Interviewer: Which surface of the target does the binder cover?

Designer: A stretch of strands and a short helix on the chemotaxis protein CheW from Spirochaetota, where hydrophobic side chains lie among polar ones and backbone is within reach. All structures and outcomes here are model predictions, plausible but not experimentally checked.

Interviewer: The target sequence is: MSTDAENQYVAFKLGNEEYGVKILSVQEIYSLPVLTRIPNTPPFIKGVINLRGDVIPIIDLRTKFNMEHQETGKNSVIIVAKTGAEEKNLKTIGMVVDTVSDVLTFSRDNIQDMPEFSSGINTRYIEKMGKIGDRLVILLNLEKLLSLEELTQIDSISRK

The starting binder, a nanobody numbered sequentially along its chain, is: QVQLQESGGGLVQPGGSLRLSCAASGSISDFLLMGWYRQAPGKQREQVATIFSGGITLYADSVKGRFTISRDNAKNTVYLQMNSLKPEDTAVYYCNAIPSRSSYRGGESWGQGTQVTVSS

Structure prediction before any mutation:
């Protein structure tokens, strides 16, 4: 039996960059549905969806990463995943991405820490890079993706 | 742990077609993904095709346009339709599944594999 699931990542694209999240944190992946907008939410909240009775906030990763805004394409995807530091208090979120590109396995031999040459940018959720051939995949730490303040805001949105 | 049982492998001539089936012992709607990998002699196991719970599919570049992954939730079965087969497609094909709510203890399931041989 393979033990690769703990080292597997769903790879996805935002523009020309490739990112990954641990596959064991991912619950569902499907095409971007019509979102329900919620007024007075933080800018990185694109809206919400109803997933089998649960209200799931949808995160605009470009806004969260302070990247140049681009309109979502017809092939945009939502990755539904668990985030947070405590296993008993994990939050379910959706992340809008441009496309899902791969399911990749990384080991110690092809994972490395982010280069120290990165200047003064808050990268708490971008800790490691995976390398396969010429591809560099930025591995997101979903436990650190949202601050405690942002998690509190998410709680206020998830159910009314 | 869910059990996976593959079928449909065999010997086929270049240009031919073959359909692999992977039957799951439980509901496949509970999986994040199911997919097919293959391993040729002397090579590492490689991804062939993946289908996610929401219907999104992925294919290796070497099979794109020739292979189609699909599923039948009522039969708890995932299929791999392989058309325009080439000798390079010769391998043992493995079905796998990853539950959407698996723990860090590893919830991935694998079948025993089915041999596909493409030769004239």
């Amino acid at each position: 039996m393979s033990t690769d699931a703990e080292n597997q990542y769903v790879a996805f694209k935002l523009g020309n960059e490739e990112y990954g999240v641990k596959i064991l944190s991912v619950q569902e992946i499907y095409s971007l549905p019509v979102l329900t907008r919620i007024p007075n939410t933080p800018p990185f909240i694109k809206g919400v969806i109803n997933l089998r009775g649960d209200v799931i906030p949808i995160i605009d990763l470009r806004t969260k990463f302070n990247m140049e805004h681009q309109e979502t394409g017809k092939n945009s995807v939502i990755i539904v995943a668990k985030t947070g530091a405590e296993e008993k208090n994990l939050k379910t979120i959706g992340m809008v991405v441009d496309t899902v590109s791969d399911v990749l396995t990384f080991s110690r031999d092809n994972i490395q820490d982010m280069p120290e040459f990165s200047s003064g940018i808050n990268t708490r959720y971008i800790e490691k890079m995976g390398k396969i051939g010429d591809r560099l995949v930025i591995l997101l730490n979903l436990e650190k993706l949202l601050s405690l303040e942002e998690l509190t805001q998410i709680d206020s949105i998830s159910r009314k | 742990q869910v059990q996976l049982q593959e079928s449909g492998g065999g010997l086929v001539q270049p240009g031919g077609s073959l359909r692999l089936s992977c039957a799951a012992s439980g509901s496949i709607s509970d999986f994040l993904l199911m997919g097919w990998y293959r391993q040729a002699p002397g090579k590492q196991r490689e991804q062939v095709a993946t289908i996610f719970s929401g219907g999104i599919t992925l294919y290796a570049d070497s099979v794109k346009g020739r292979f189609t992954i699909s599923r039948d939730n009522a039969k708890n079965t995932v299929y791999l339709q392989m058309n325009s087969l080439k000798p390079e497609d010769t391998a043992v094909y493995y079905c796998n599944a990853i539950p959407s709510r698996s723990s860090y203890r590893g919830g991935e399931s694998w079948g025993q594999g089915t041999q596909v041989t493409v030769s004239s």

Each trial is compared with the best design so far, the reference. Can Leu32Trp + Phe52Pro + Tyr104Met be regarded as beneficial?

Designer: No, it is predicted to be highly detrimental. In the reference, Leu32 in CDR1 rests on the target's Ile23, Val26 and Glu28, and Phe52 in CDR2 covers its Ile29, Val100 and Val103. Tyr104 in CDR3 only grazes it. The variant cannot be placed reliably. Losing the Phe52 ring may matter, but the substitutions are not separated.

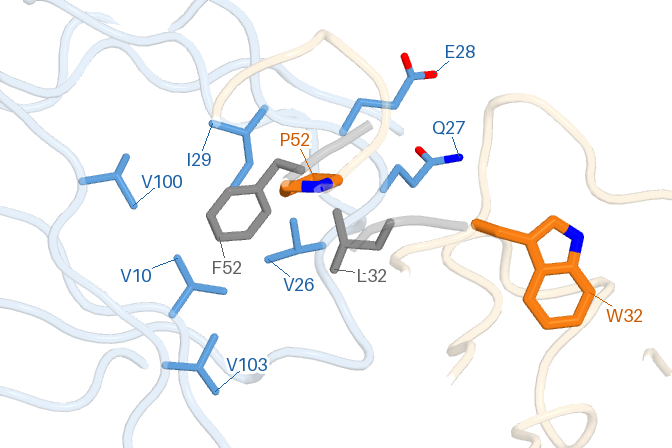
Leu32Trp and Phe52Pro near target Val26, Ile29 and Val103, with old side chains gray, new ones orange and target residues blue. In every panel, a dashed line is a polar contact in that particular model; the text follows the consensus of the predictions, so the two can differ.

Interviewer: What consequence does Phe52Trp have for binding?

Designer: Predicted binding becomes weaker. Tryptophan keeps the old contacts and adds the target's Val10 and Asp102, but despite gains elsewhere, the binder's Ile56, Leu58 and Trp110 lose contacts. The larger ring may displace its neighbors.

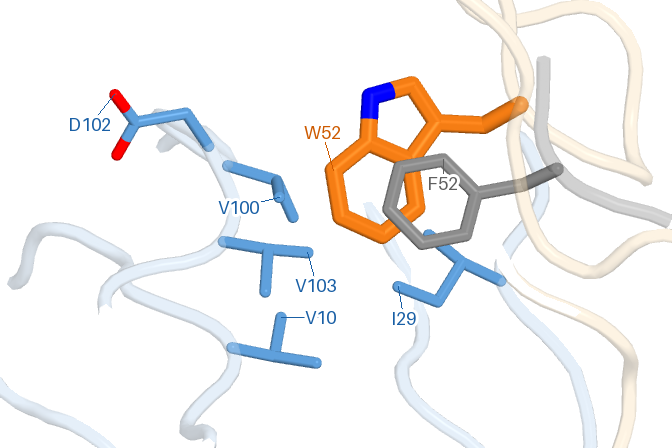
Phe52Trp with target Val10, Ile29, Val100, Asp102 and Val103.

Interviewer: Would Ser100Leu be preferred over the reference?

Designer: No, the reference is expected to bind better. This CDR3 serine skims the target's Val26 and Gln27, while leucine settles against Gln27. That added contact does not explain the decline.

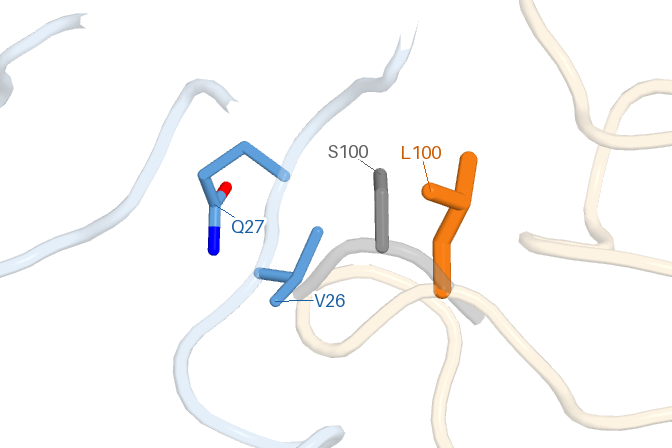
Ser100Leu beside target Val26 and Gln27.

Interviewer: Does Gly54Ile + Ser102Trp + Tyr104Trp benefit engagement?

Designer: No, predicted engagement is far worse, with no dependable placement. In the reference, Gly54 in CDR2 makes a backbone hydrogen bond with the target's Ile29, while Ser102 and Tyr104 in CDR3 brush its Leu24. The added bulk may not fit, though no single substitution can be blamed.

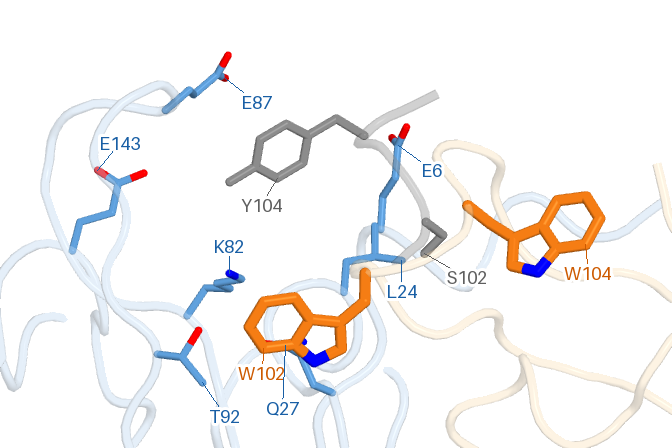
Ser102Trp and Tyr104Trp overlaid on the reference pose, near target Glu6, Leu24 and Glu87.

Interviewer: How does Ile56Tyr + Ile98Leu + Ser100Leu affect binding?

Designer: Modelled binding becomes much weaker. Ile56 in CDR2 originally lies on the target's Ile29, Tyr30 and Val77, and the two CDR3 positions make only glancing contact. With no trustworthy arrangement for the variant, the cause stays open.

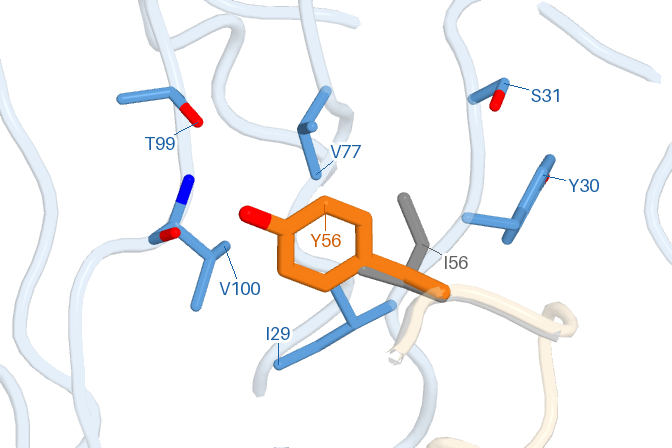
Ile56Tyr overlaid on the reference pose, near target Ile29, Tyr30 and Val77.

Interviewer: Would Ser53Asn + Gly54Ile + Ser100Trp be preferred?

Designer: No, the predictions strongly favor the reference and leave the variant's position uncertain. Ser53 and Gly54 sit beside the target's Ile29, and Ser100 near its Gln27. Both variants containing Gly54Ile fare badly, so this CDR2 turn may need glycine's flexibility, but that substitution is never isolated.

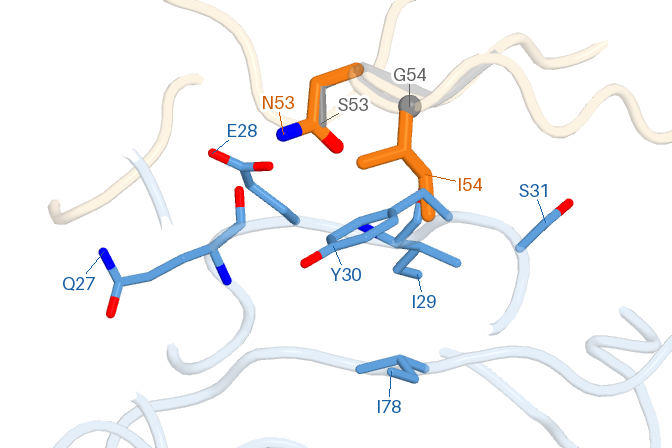
Ser53Asn and Gly54Ile overlaid on the reference pose, near target Gln27, Glu28 and Ile29.

Interviewer: Can Ile56Tyr + Ser102Glu + Glu108Ser be considered beneficial?

Designer: Yes, it is predicted to help, and becomes the reference. Tyr56 retains the target's Ile29 and Val77, trades Tyr30 for Val100, and hydrogen-bonds to Thr99 and the Val100 backbone. Tyrosine plausibly suits this mixed surface by offering both a ring and a hydroxyl.

In CDR3, Glu102 just reaches the target's Lys82, and Ser108 bonds to its Thr3 backbone, replacing a glutamate that sat near its acidic Asp4. The binder's Arg101 and Tyr104 gain hydrogen bonds, while Gly54 loses its own. Credit belongs to the set, especially as Tyr56 also appeared in a much poorer combination.

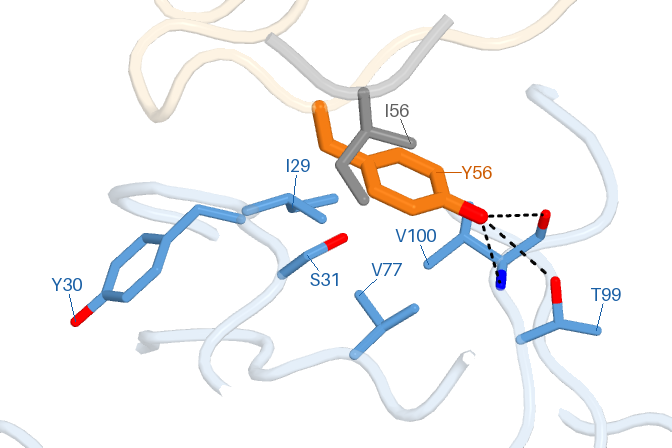
Ile56Tyr with target Ile29, Val77, Thr99 and Val100.

Interviewer: What does Leu58Ile do to binding?

Designer: Predicted binding is essentially unchanged, so Leu58 stays. Both isomers at this CDR2 position lie against the target's Val100 and Asp102, although the binder's Phe52 loses Val103. Either branching pattern seems acceptable.

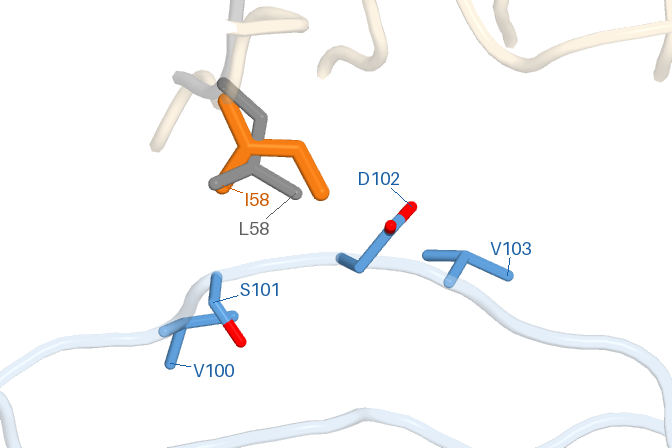
Leu58Ile beside target Val100 and Asp102.

Interviewer: Would Ser53Arg be preferred over the reference?

Designer: Yes, it is expected to bind better, and is carried forward. Serine only grazed the target's Gln27 and Glu28. Arginine lies along Glu28, and its backbone hydrogen-bonds to that of Ile29. A long, positive side chain probably suits the acidic neighbor, though no salt bridge appears here.

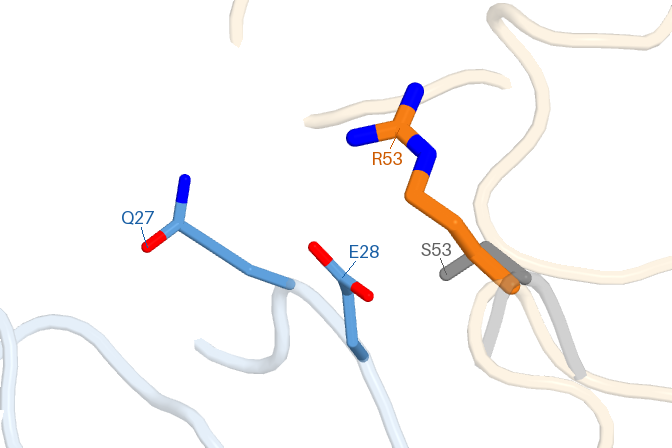
Ser53Arg beside target Gln27 and Glu28.

Interviewer: Is Ser100Leu beneficial on this reference?

Designer: Yes, here it is predicted to help, and it is kept. Ser100 has no persistent contact by now, and leucine rests against the target's Gln27. The same contact accompanied a decline earlier, so its value apparently depends on the intervening substitutions.

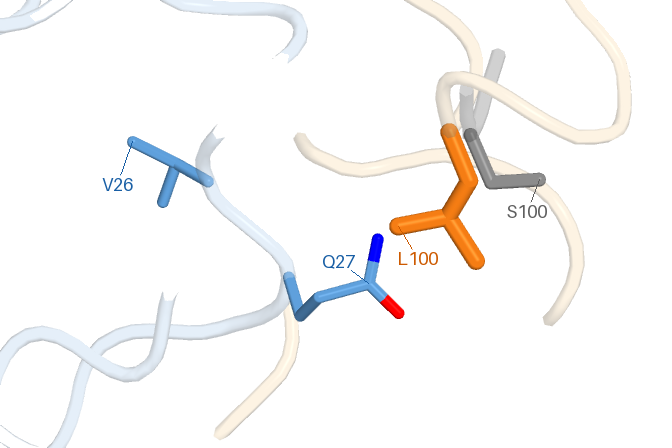
Ser100Leu with target Val26 and Gln27.

Interviewer: What consequence does Ile98Val have?

Designer: Virtually none for computed binding, so Ile98 remains. This CDR3 residue brushes the target's Ala5, Gln8 and Ile23. The shorter valine no longer reaches Ile23, a contact that seems too light to matter.

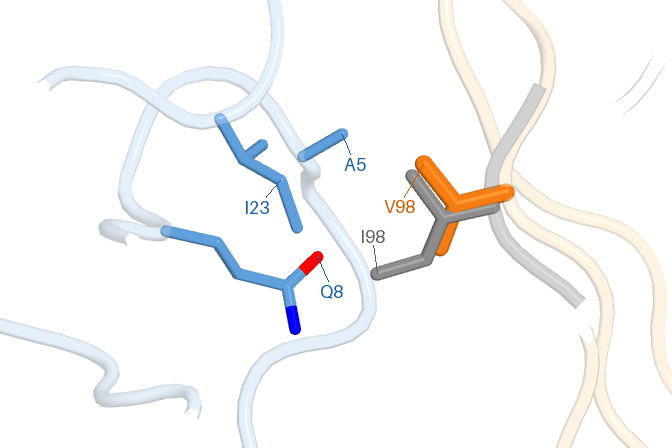
Ile98Val near target Ala5, Gln8 and Ile23.

Interviewer: Would Leu32Ala + Leu58Asp + Arg101Tyr be preferred?

Designer: No, the reference is predicted to bind far better. Ala32 gives up Leu32's close fit with the target's Ile23, Val26 and Gln27. Asp58 largely withdraws from its Val100, Ser101 and Asp102, perhaps repelled by that last residue. Tyr101 keeps contact with the target's Leu90 but lacks arginine's salt bridge to Glu87 and hydrogen bond to the Leu24 backbone. The binder's Tyr56 also loses hydrogen bonds. Any of these could contribute.

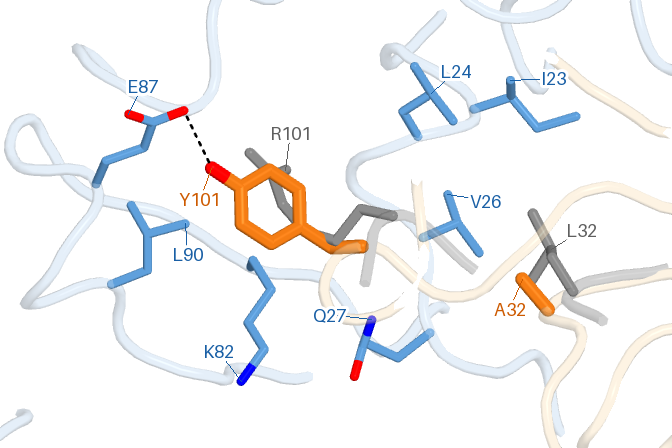
Leu32Ala and Arg101Tyr with target Ile23, Leu24, Val26, Glu87 and Leu90.

Interviewer: Does Ser108Gln benefit engagement?

Designer: No, it is inconsequential in the predictions and is not kept. Ser108 now only skims the target's Met1 and Thr3, whereas glutamine hydrogen-bonds to the Thr3 backbone and Gln8. The target's N-terminus may be too mobile to reward such bonds.

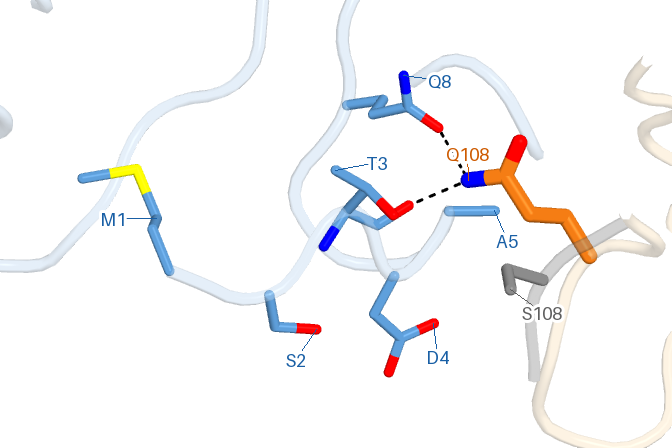
Ser108Gln near target Met1, Thr3 and Gln8.

Interviewer: How does Leu32Phe affect binding?

Designer: Expected binding stays about the same, so Leu32 remains. The ring keeps the target's Ile23, Val26 and Gln27 and adds Val10, Glu28 and Ile29, while the binder's Arg53 gains a salt bridge to Glu28. The contacts do not explain why this brings no advantage.

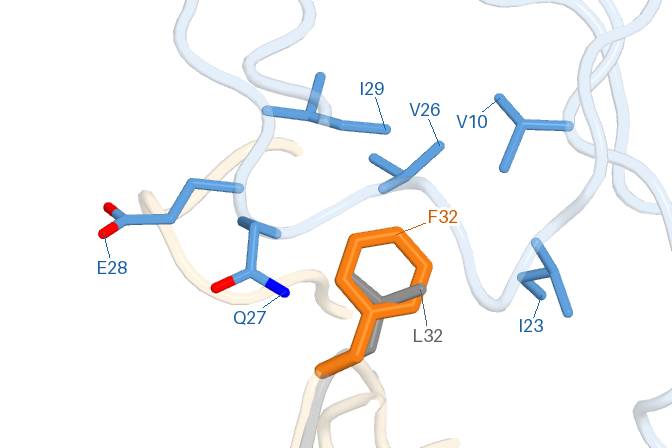
Leu32Phe among target Val10, Ile23, Val26 and Ile29.

Interviewer: Would Ser108Asn be preferred over the reference?

Designer: No, neither is predicted to bind better, and serine stays. Asparagine fits against the target's Asp4 and Ala5 and hydrogen-bonds to Gln8 and the Thr3 and Ala5 backbones. As with glutamine, extra bonds to this end seem to add little.

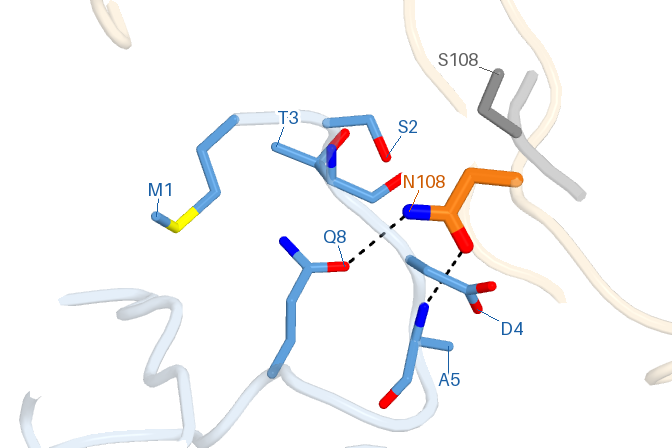
Ser108Asn near target Thr3, Asp4, Ala5 and Gln8.

Interviewer: Which design is best overall?

Designer: The one carrying Ser53Arg + Ile56Tyr + Ser100Leu + Ser102Glu + Glu108Ser. It has a confidently modelled interface and is predicted to bind far better than the start. Its sequence is: QVQLQESGGGLVQPGGSLRLSCAASGSISDFLLMGWYRQAPGKQREQVATIFRGGYTLYADSVKGRFTISRDNAKNTVYLQMNSLKPEDTAVYYCNAIPLRESYRGGSSWGQGTQVTVSS

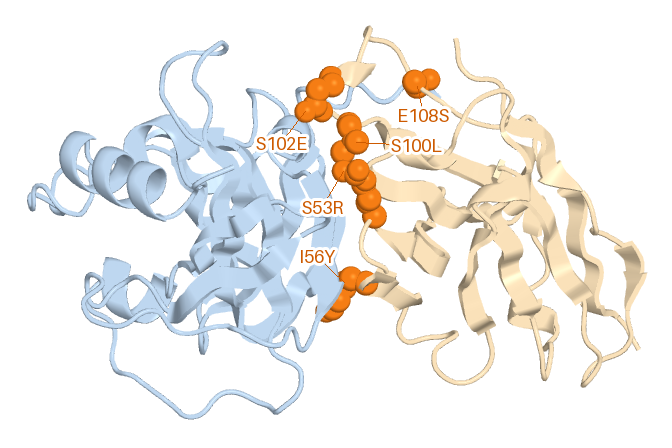
The final complex, with the target pale blue, the binder pale orange and side chains that differ from the start as orange spheres.

Interviewer: What does this target want from a binder?

Designer: The predictions favor hydrophobic cover: leucine or phenylalanine at binder position 32 over the target's Ile23 and Val26, Phe52 over its Ile29 and Val103, and leucine or isoleucine at 58 over its Val100. They also favor polar anchoring, with Tyr56 bonding to the target's Thr99 and Val100, Arg53 lying along its Glu28 and pairing with the Ile29 backbone, and Arg101 meeting its Glu87. Leu100 against the target's Gln27 helps only in the later setting.

They disfavor tryptophan at 52 and, less certainly because these came in combinations, proline at 52, isoleucine at 54, alanine at 32, aspartate at 58 and tyrosine at 101. Extra hydrogen bonds to the target's N-terminus bring no predicted gain.